Target, a DUF4325 domain-containing protein from Planctomycetota: MIHDVGAIAKKCGLGNILSGRRTSPSVREKLEGEFVEIRKSGVEVLDFSKIDIVDFSAADEIVAKLAGRMEQGEYGEGTILLSGCNDAVREGLEVALKQKDLCLMHVDGKKKWSLVGELNPYLRETLDLCMRDGTLLARDLSAELKLKLNTASTRLINLFAKHLVLRKEDPENKIGREYTYCSPLSSLP

Starting design, a 64-residue minibinder: SEYLRRDIAFLKKQVREFRQMIREEQARGTRRSKPLIVKYRGIIRGSKQAIRDLQAWLAEVERQ

Structure prediction before any mutation:
Amino acid sequence: MIHDVGAIAKKCGLGNILSGRRTSPSVREKLEGEFVEIRKSGVEVLDFSKIDIVDFSAADEIVAKLAGRMEQGEYGEGTILLSGCNDAVREGLEVALKQKDLCLMHVDGKKKWSLVGELNPYLRETLDLCMRDGTLLARDLSAELKLKLNTASTRLINLFAKHLVLRKEDPENKIGREYTYCSPLSSLP
Amino acid sequence: SEYLRRDIAFLKKQVREFRQMIREEQARGTRRSKPLIVKYRGIIRGSKQAIRDLQAWLAEVERQ
Repeated sequence: MIHDVGAIAKKCGLGNILSGRRTSPSVREKLEGEFVEIRKSGVEVLDFSKIDIVDFSAADEIVAKLAGRMEQGEYGEGTILLSGCNDAVREGLEVALKQKDLCLMHVDGKKKWSLVGELNPYLRETLDLCMRDGTLLARDLSAELKLKLNTASTRLINLFAKHLVLRKEDPENKIGREYTYCSPLSSLP
Repeated sequence: SEYLRRDIAFLKKQVREFRQMIREEQARGTRRSKPLIVKYRGIIRGSKQAIRDLQAWLAEVERQ
């Protein structure tokens, strides 16, 4: 689902500049109340195209808290994505997310993506392959990077725990249940 | 109070960057430059108001 952050902020009495901690919790709470697809292992897109600036307190209170709660599993197994961020908004979100060792994917249409925040280089390497190929199995990662299968599986599990990829049970899985890890871009509306 | 100073400093930095973007658009002088300059001036005005609000809050907090 695509959430118009500008429209939600306006309903909370904010404009195109998100600043301070007075009304920022109300923006977060309205977003949380609209979340449906993330609970079905889908995506929620926070569209910042109408937001010109986010200061540190607003970025922390709205986005960093959403990302932290997502990582704790409060919204299920799906993913929160960002879209429409200008350079000023990215800068504010980057600071707030990095401070908490959090990371969100920014999407620009169905093909262009980048990260906002901080991600371990080994997880970034794995993410790059998943985004390149659209799907990724532990076996494929093991072969590509010359890793033991359990090491590859652990990297994918850790990447999924950061909510940067989606996961589906492979219906042709034999014994031991194997997951297919998927780019969240495949779930964009 | 440290959060307020951080927010104010961030917004002041953004104002400087949008002023630079205006100078660059003035130098380009294309059809698209005028609407962008108007937009950036609006962002600067909004940011300056946010800075004033945060500065007033910071003064109140430090007065105790």

Every structure and every effect on binding described here was computed, and none was measured.

## Step 1: D7I/K13R/L54H

The binder's first helix received D7I and K13R, and its second helix L54H. The predicted effect was strongly negative, and the starting design was kept.

Binder D7 had rested against target D55 and S57, hydrogen-bonding to S57 and to the backbone of F56 and S57. Binder K13 had formed a salt bridge with target E91, while L54 only grazed target S19 and D55. The variant could not be placed reliably on the target. Isoleucine cannot make aspartate's side-chain hydrogen bonds, so D7I was a suspect, but the three effects could not be separated.

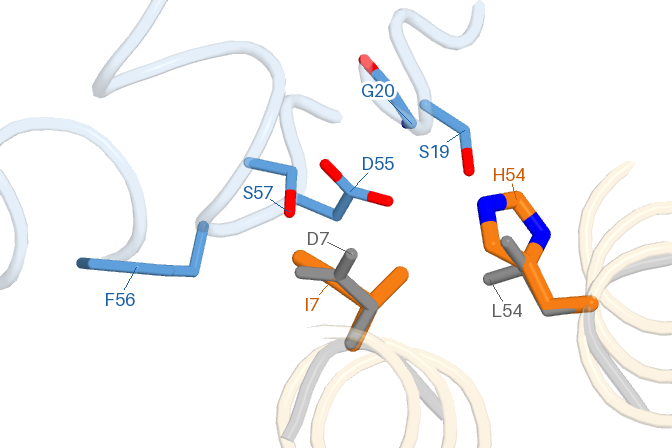
Binder mutations D7I and L54H, overlaid on the earlier pose near target S19, G20, D55, F56 and S57, with old side chains gray, new ones orange and target residues blue. Dashes in these pictures mark polar contacts in a single prediction; the discussion ignores those that don't recur across predictions.

## Step 2: R31A

With R31A, in a loop of the binder, the design was predicted to bind better and became the best design so far.

Neither arginine nor alanine made lasting contact with the target. Elsewhere, binder F10 gained packing against target F56. The loop may have influenced how the helices settled, but the contacts at the mutated position did not explain the gain.

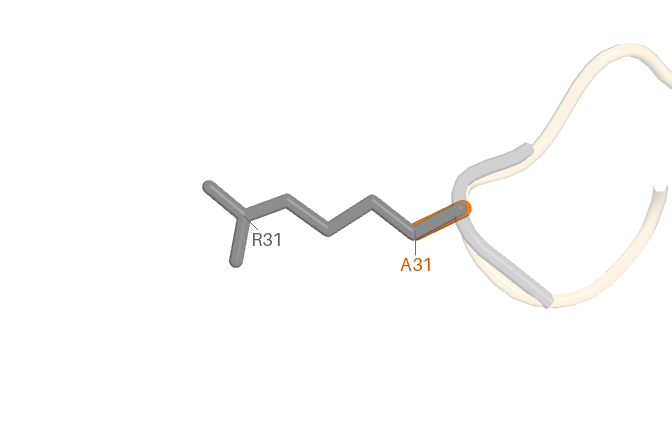
Binder mutation R31A, with no target residue close enough to be drawn.

## Step 3: K13V

K13V, in the first helix, gave a poorer predicted binder than the best design so far and was dropped.

The lysine's salt bridge with target E91 disappeared, and valine made no steady contact in its place. Binder F10 also lost its packing on target F56. Valine is short, nonpolar and less suited to helices than lysine, so it probably left E91 without a useful partner at this position.

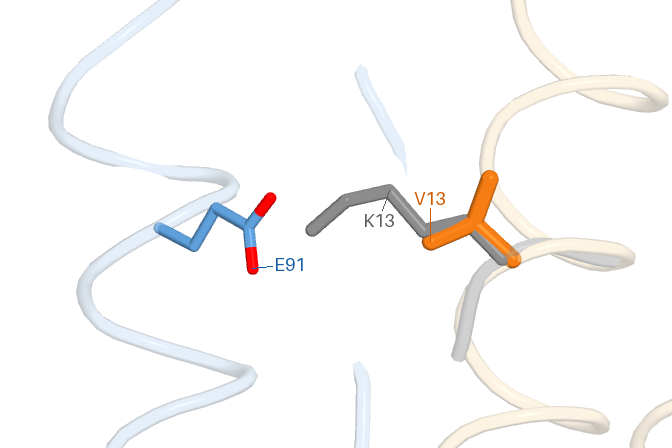
Binder mutation K13V beside target E91.

## Step 4: D7V

D7V, also in the first helix, was predicted to bind far worse, and the aspartate stayed.

No dependable binding pose remained, this time from a single mutation. Binder D7 had lain close to target D55, and removing a like charge might have seemed helpful. However, target F56 and S57 begin a helix, where exposed backbone NH groups welcome a carboxylate. The hydrogen bonds there were probably worth more than the repulsion cost, and neither valine nor isoleucine could supply them.

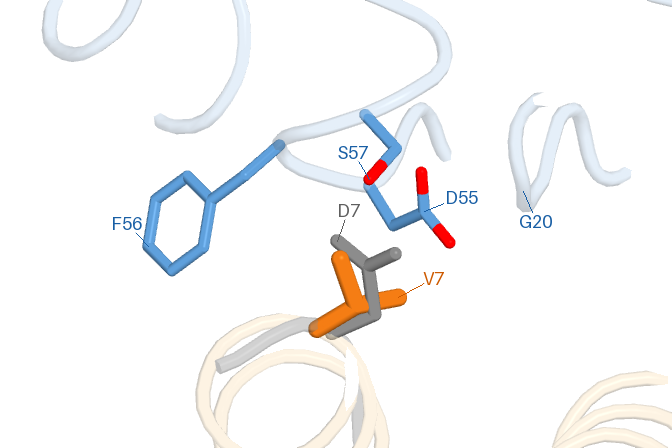
Binder mutation D7V, overlaid on the earlier pose near target G20, D55, F56 and S57.

## Step 5: Y3A/L11Y/G46D

Y3A/L11Y/G46D, spanning both binder helices, scored far below the best design so far and was discarded.

Beforehand, binder L11 had packed against target D55. Binder Y3 had only brushed target R21 and S57, and G46 had just reached target I17. The variant had no convincing placement. Tyrosine may have been too bulky for the leucine's site, although shortening Y3 or introducing a charge near the hydrophobic I17 could also have contributed.

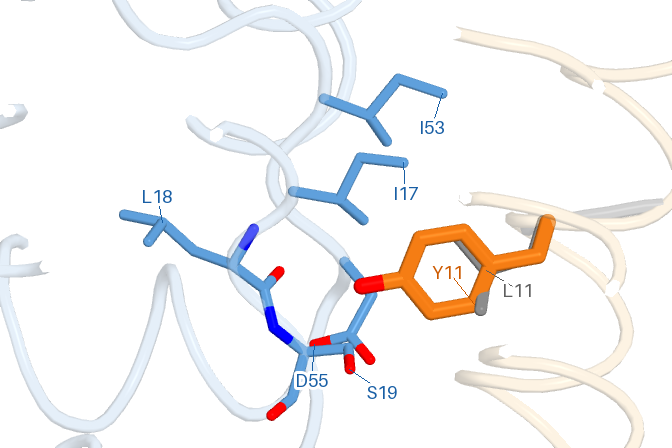
Binder mutation L11Y, overlaid on the earlier pose near target I17, L18, S19, I53 and D55.

## Step 6: R6K/L11R/W57E

The predicted effect of R6K/L11R/W57E, again involving both helices, was large and negative. None of the three was carried forward from this step.

Binder R6 had packed on target F56 and hydrogen-bonded to Q99, L11 had leaned on target D55, and W57 had lain against target R22. Although the new arginine and glutamate offered charges opposite to those of D55 and R22, no reliable complex emerged. As in step 5, L11 had been replaced, which raised suspicion about that position without isolating it.

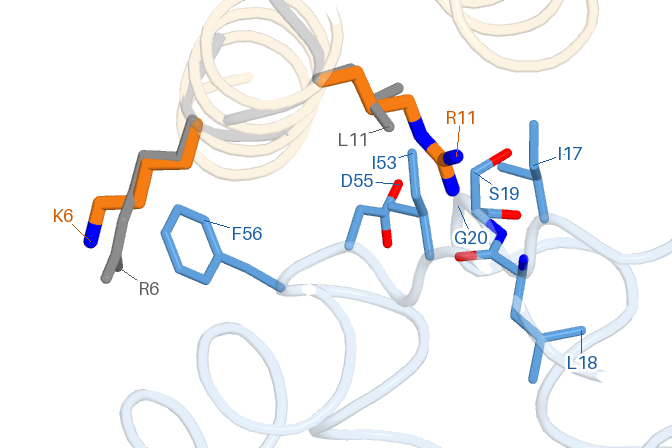
Binder mutations L11R and R6K, overlaid on the earlier pose near target I17, L18, S19, G20, I53, D55 and F56.

## Step 7: S47A

The design with S47A, in the second helix, outperformed its parent in silico by a wide margin. It became the best design so far, carrying R31A/S47A.

Serine and alanine both made only slight contact with target I17 and I53, and binder F10 even lost its packing on target F56, so new contacts did not account for the gain. Alanine favors helices more than serine does, and it has no hydroxyl needing a partner beside two isoleucines. Either property could have helped.

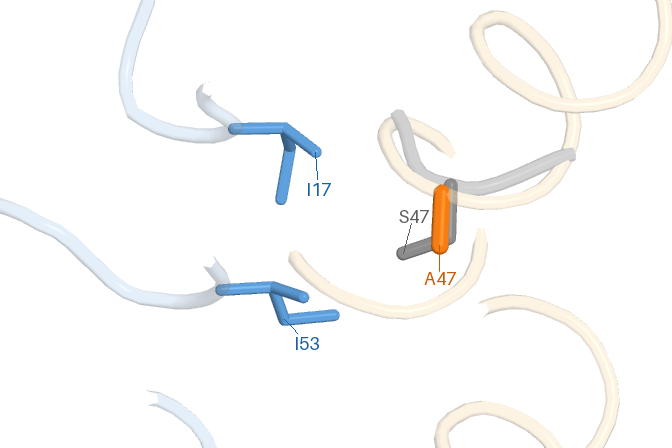
Binder mutation S47A beside target I17 and I53.

## Step 8: F10G/K13R/E17H

F10G/K13R/E17H, along one face of the first helix, produced a much poorer predicted binder and was not kept.

Binder F10 had packed against target D55, E91 and G92, whereas glycine made no lasting contact. Binder R13 preserved the salt bridge with target E91. H17 removed the like-charge pairing of binder E17 with E91 and lightly touched target D87 and A88. Losing the aromatic ring, and putting flexible glycine in a helix, seemed the likeliest cause, although F10G was not tested alone.

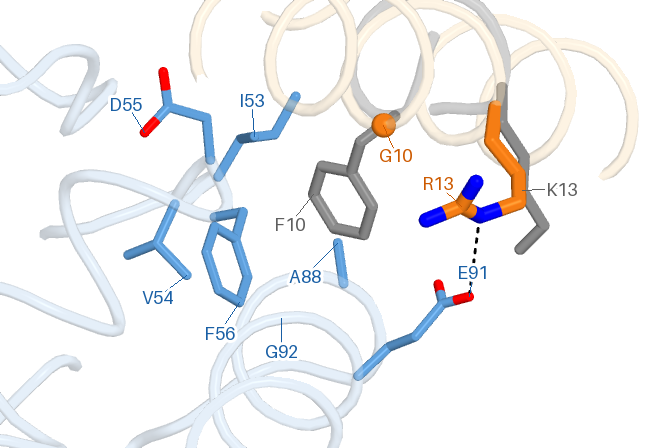
Binder mutations F10G and K13R near target I53, V54, D55, F56, A88, E91 and G92.

## Step 9: Y3F

Y3F, near the start of the first helix, left predicted binding essentially unchanged, and tyrosine was retained.

In the best design so far, binder Y3 packed against target F56, while phenylalanine merely brushed target S57. Neither the hydroxyl nor that particular packing appeared essential. The contacts of Y3 had already shifted between designs, as might be expected at the edge of an interface.

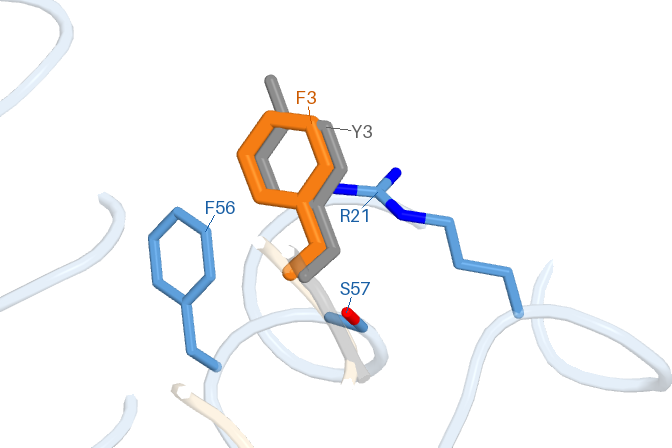
Binder mutation Y3F near target R21, F56 and S57.

## Step 10: L11Q

With L11Q alone, the design scored far below the best design so far, and leucine stayed in the first helix.

The leucine had packed against target D55, and without it the binder had no dependable pose. Glutamine is similar in size but polar, so excess bulk could not be the whole story. Together with the tyrosine and arginine variants, this suggested a need for a compact hydrophobic side chain. Packing against an aspartate does not necessarily call for a polar partner.

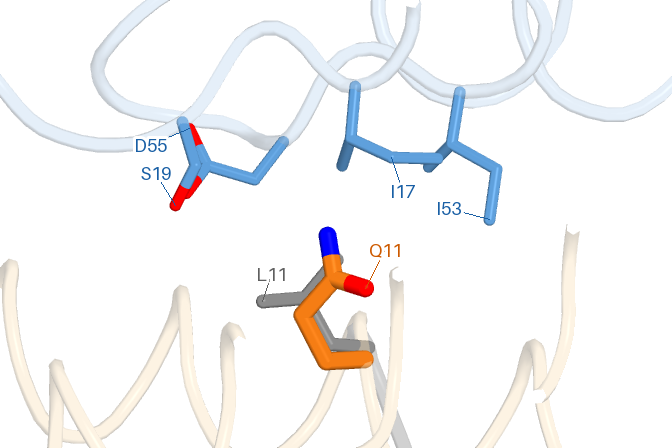
Binder mutation L11Q, overlaid on the earlier pose near target I17, S19, I53 and D55.

## Step 11: E17G

E17G, further along the first helix, was predicted to bind about as well as its parent and was not adopted.

Binder E17 had sat near the like charge of target E91, and glycine made no steady contact. Either the repulsion mattered little, or its relief was offset by glycine's cost to the helix. The tolerance at this position also made E17H a less likely explanation for step 8.

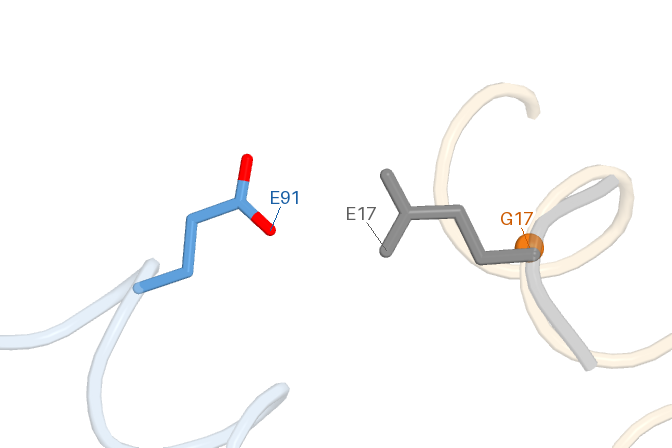
Binder mutation E17G beside target E91.

## Step 12: K12Q/K13Y/W57E

K12Q/K13Y/W57E had a positive predicted effect. All three joined R31A/S47A in the best design so far.

Binder Y13 replaced the lysine's salt bridge to target E91 with a hydrogen bond and packing against the same residue. Position 12 stayed out of contact. Binder W57 had by now no steady contact, and E57 only grazed target R22. Meanwhile, binder F10 regained its packing on target F56, and binder E17 was no longer close to E91.

Tyrosine, unlike the valine of step 3, could reach E91 and donate a hydrogen bond. That was a plausible source of the gain, but no mutation was isolated. The result also suggested that W57E alone had not caused the loss in step 6.

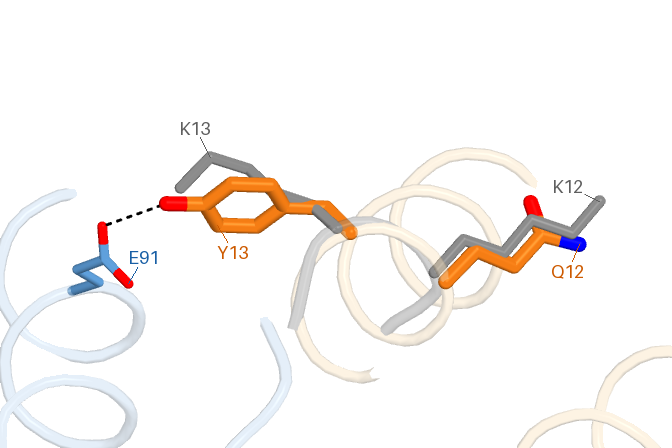
Binder mutations K13Y and K12Q, with target E91.

## Step 13: I43M

I43M, in the second helix, underperformed the best design so far in silico by a large margin and was dropped.

Isoleucine had packed against target D52 and I53, but methionine kept only D52. A hydrogen bond from binder R6 to target Q99 reappeared without making up the difference. Both side chains are hydrophobic, so shape was the likely issue: branched isoleucine seemed to fit against I53 in a way that the longer, more flexible methionine did not.

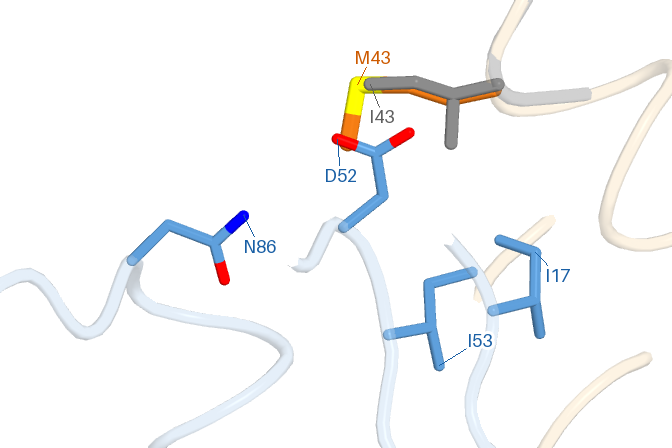
Binder mutation I43M near target I17, D52, I53 and N86.

## Step 14: D7Y/F18I/I43Y

The variant D7Y/F18I/I43Y was a far poorer predicted binder, so the best design so far stood.

It could not be positioned with confidence. The mutations removed the carboxylate of binder D7 from target F56 and S57, the ring of binder F18 from target I53 and A88, and the branched chain of binder I43 from target D52 and I53. Single replacements at positions 7 and 43 had already been costly, so this result said little about F18 itself.

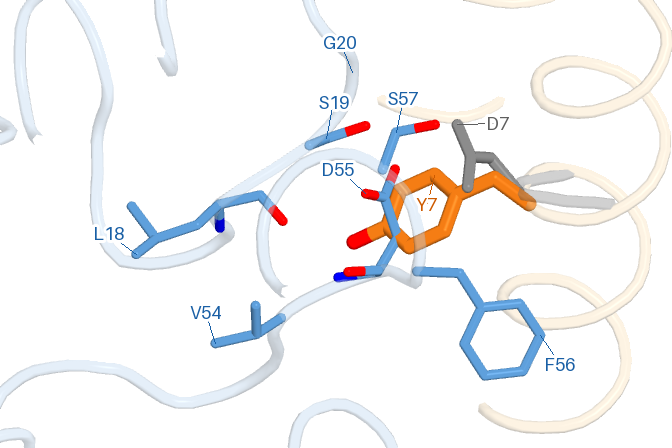
Binder mutation D7Y, overlaid on the earlier pose near target L18, S19, G20, V54, D55, F56 and S57.

## Step 15: R6N

The predicted effect of R6N, in the first helix, was negligible, and arginine was retained.

The long side chain of binder R6 had packed on target F56, which the shorter asparagine only skimmed. That packing, like the intermittent hydrogen bond to target Q99, appeared dispensable. This made the conservative R6K an unlikely main cause of the outcome in step 6.

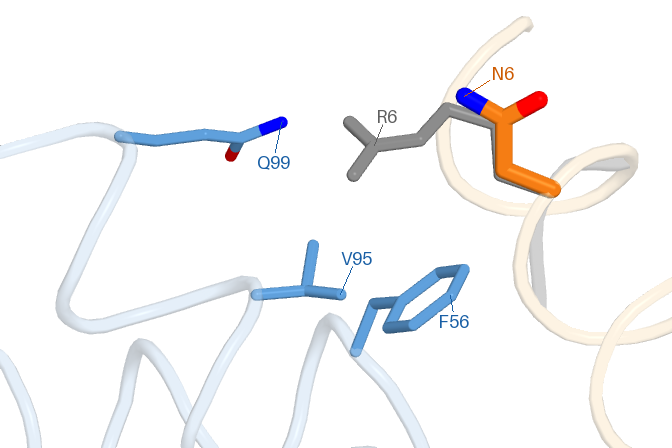
Binder mutation R6N near target F56, V95 and Q99.

## Step 16: Q14R

Q14R, in the middle of the first helix, was predicted to bind much worse and was discarded.

Binder Q14 had packed on target I53 and A88 and hydrogen-bonded to E91. Arginine kept the packing, formed a salt bridge with E91 and hydrogen-bonded to the backbone of A88. Its neighbors paid, however: binder F10 lost its packing on target F56 and E91, Y13 lost its hydrogen bond to E91, and E17 again lay near that like charge. The larger side chain probably disturbed the arrangement around E91, showing why a new salt bridge must be judged with its surroundings.

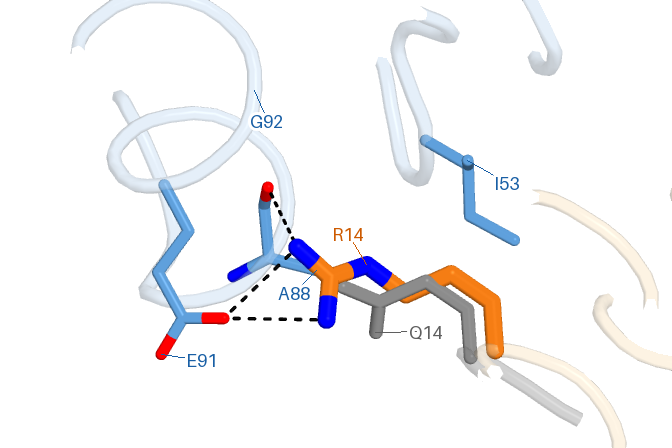
Binder mutation Q14R near target I53, A88, E91 and G92.

## Step 17: A50L

With A50L in the second helix, the design scored well below the best design so far, a large drop, and alanine stayed.

Alanine had lightly touched target I17 and S19. Leucine packed against I17, while binder F10 lost contact with target F56. That contact had also vanished in step 7 without harm, so it was a weak explanation. More plausibly, leucine's bulk kept the helix from sitting close to the target loop.

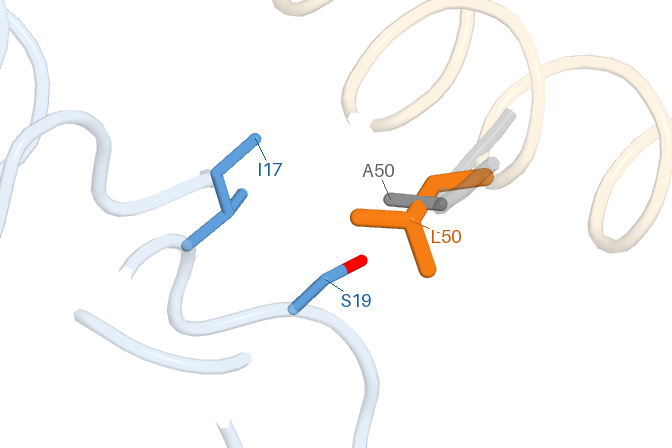
Binder mutation A50L beside target I17 and S19.

## Step 18: Q14G

Q14G, in the first helix, had a strongly negative predicted effect and was not kept.

Glycine hardly reached target I53 and A88 and lost glutamine's hydrogen bond to E91. Binder F10 stopped packing on E91, Y13 lost its hydrogen bond to it, and F18 lost target A88. Binder R6 gained a hydrogen bond to target Q99 and F10 packed on target V95, but binder E17 approached the like charge of target D87. Since arginine and glycine both disrupted neighboring contacts, glutamine's size and hydrogen bonding probably helped organize this patch.

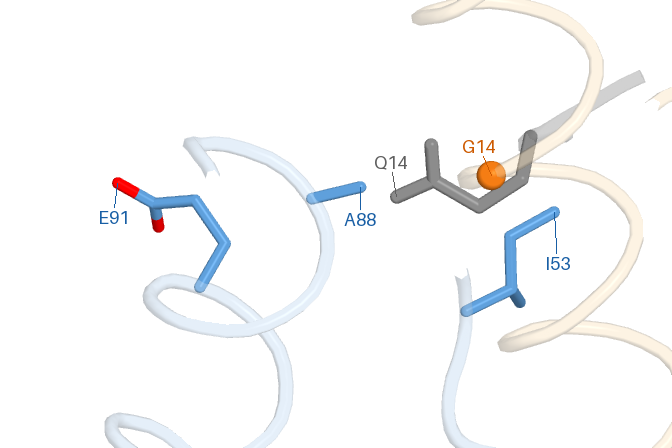
Binder mutation Q14G near target I53, A88 and E91.

## The final design

The best design overall came from step 12 and carried K12Q/K13Y/R31A/S47A/W57E. It was predicted to bind far better than the starting design, with a confidently modelled interface.

Final sequence: SEYLRRDIAFLQYQVREFRQMIREEQARGTARSKPLIVKYRGIIRGAKQAIRDLQAELAEVERQ

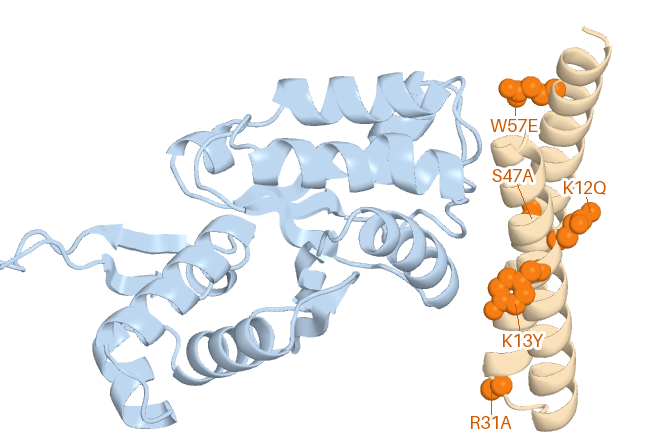
The whole final complex, with the target pale blue, the binder pale orange and side chains that differ from the start as orange spheres.

## What this target wants from a binder

The predictions favored a first helix anchored by aspartate at binder position 7, hydrogen-bonding to target F56 and S57, and leucine at position 11 against target D55. Every variant that replaced either lost its reliable pose.

Around target E91, they favored glutamine at binder position 14 and a side chain at 13 that could reach the glutamate and bond to it, such as tyrosine or lysine. Phenylalanines at 10 and 18 supplied packing, the first on target D55, F56, E91 and G92 and the second on I53 and A88, although neither was tested alone.

On the second helix, the predictions favored isoleucine at 43 against target D52 and I53, and small alanines at 47 and 50 near target I17. Binder positions 3, 6 and 17 tolerated the single mutations tried, and alanine in the loop at 31 helped for reasons that remained unclear.

The changes to avoid, by these predictions, were hydrophobic residues at 7, polar or charged ones at 11, valine at 13, arginine or glycine at 14, methionine at 43 and added bulk at 50.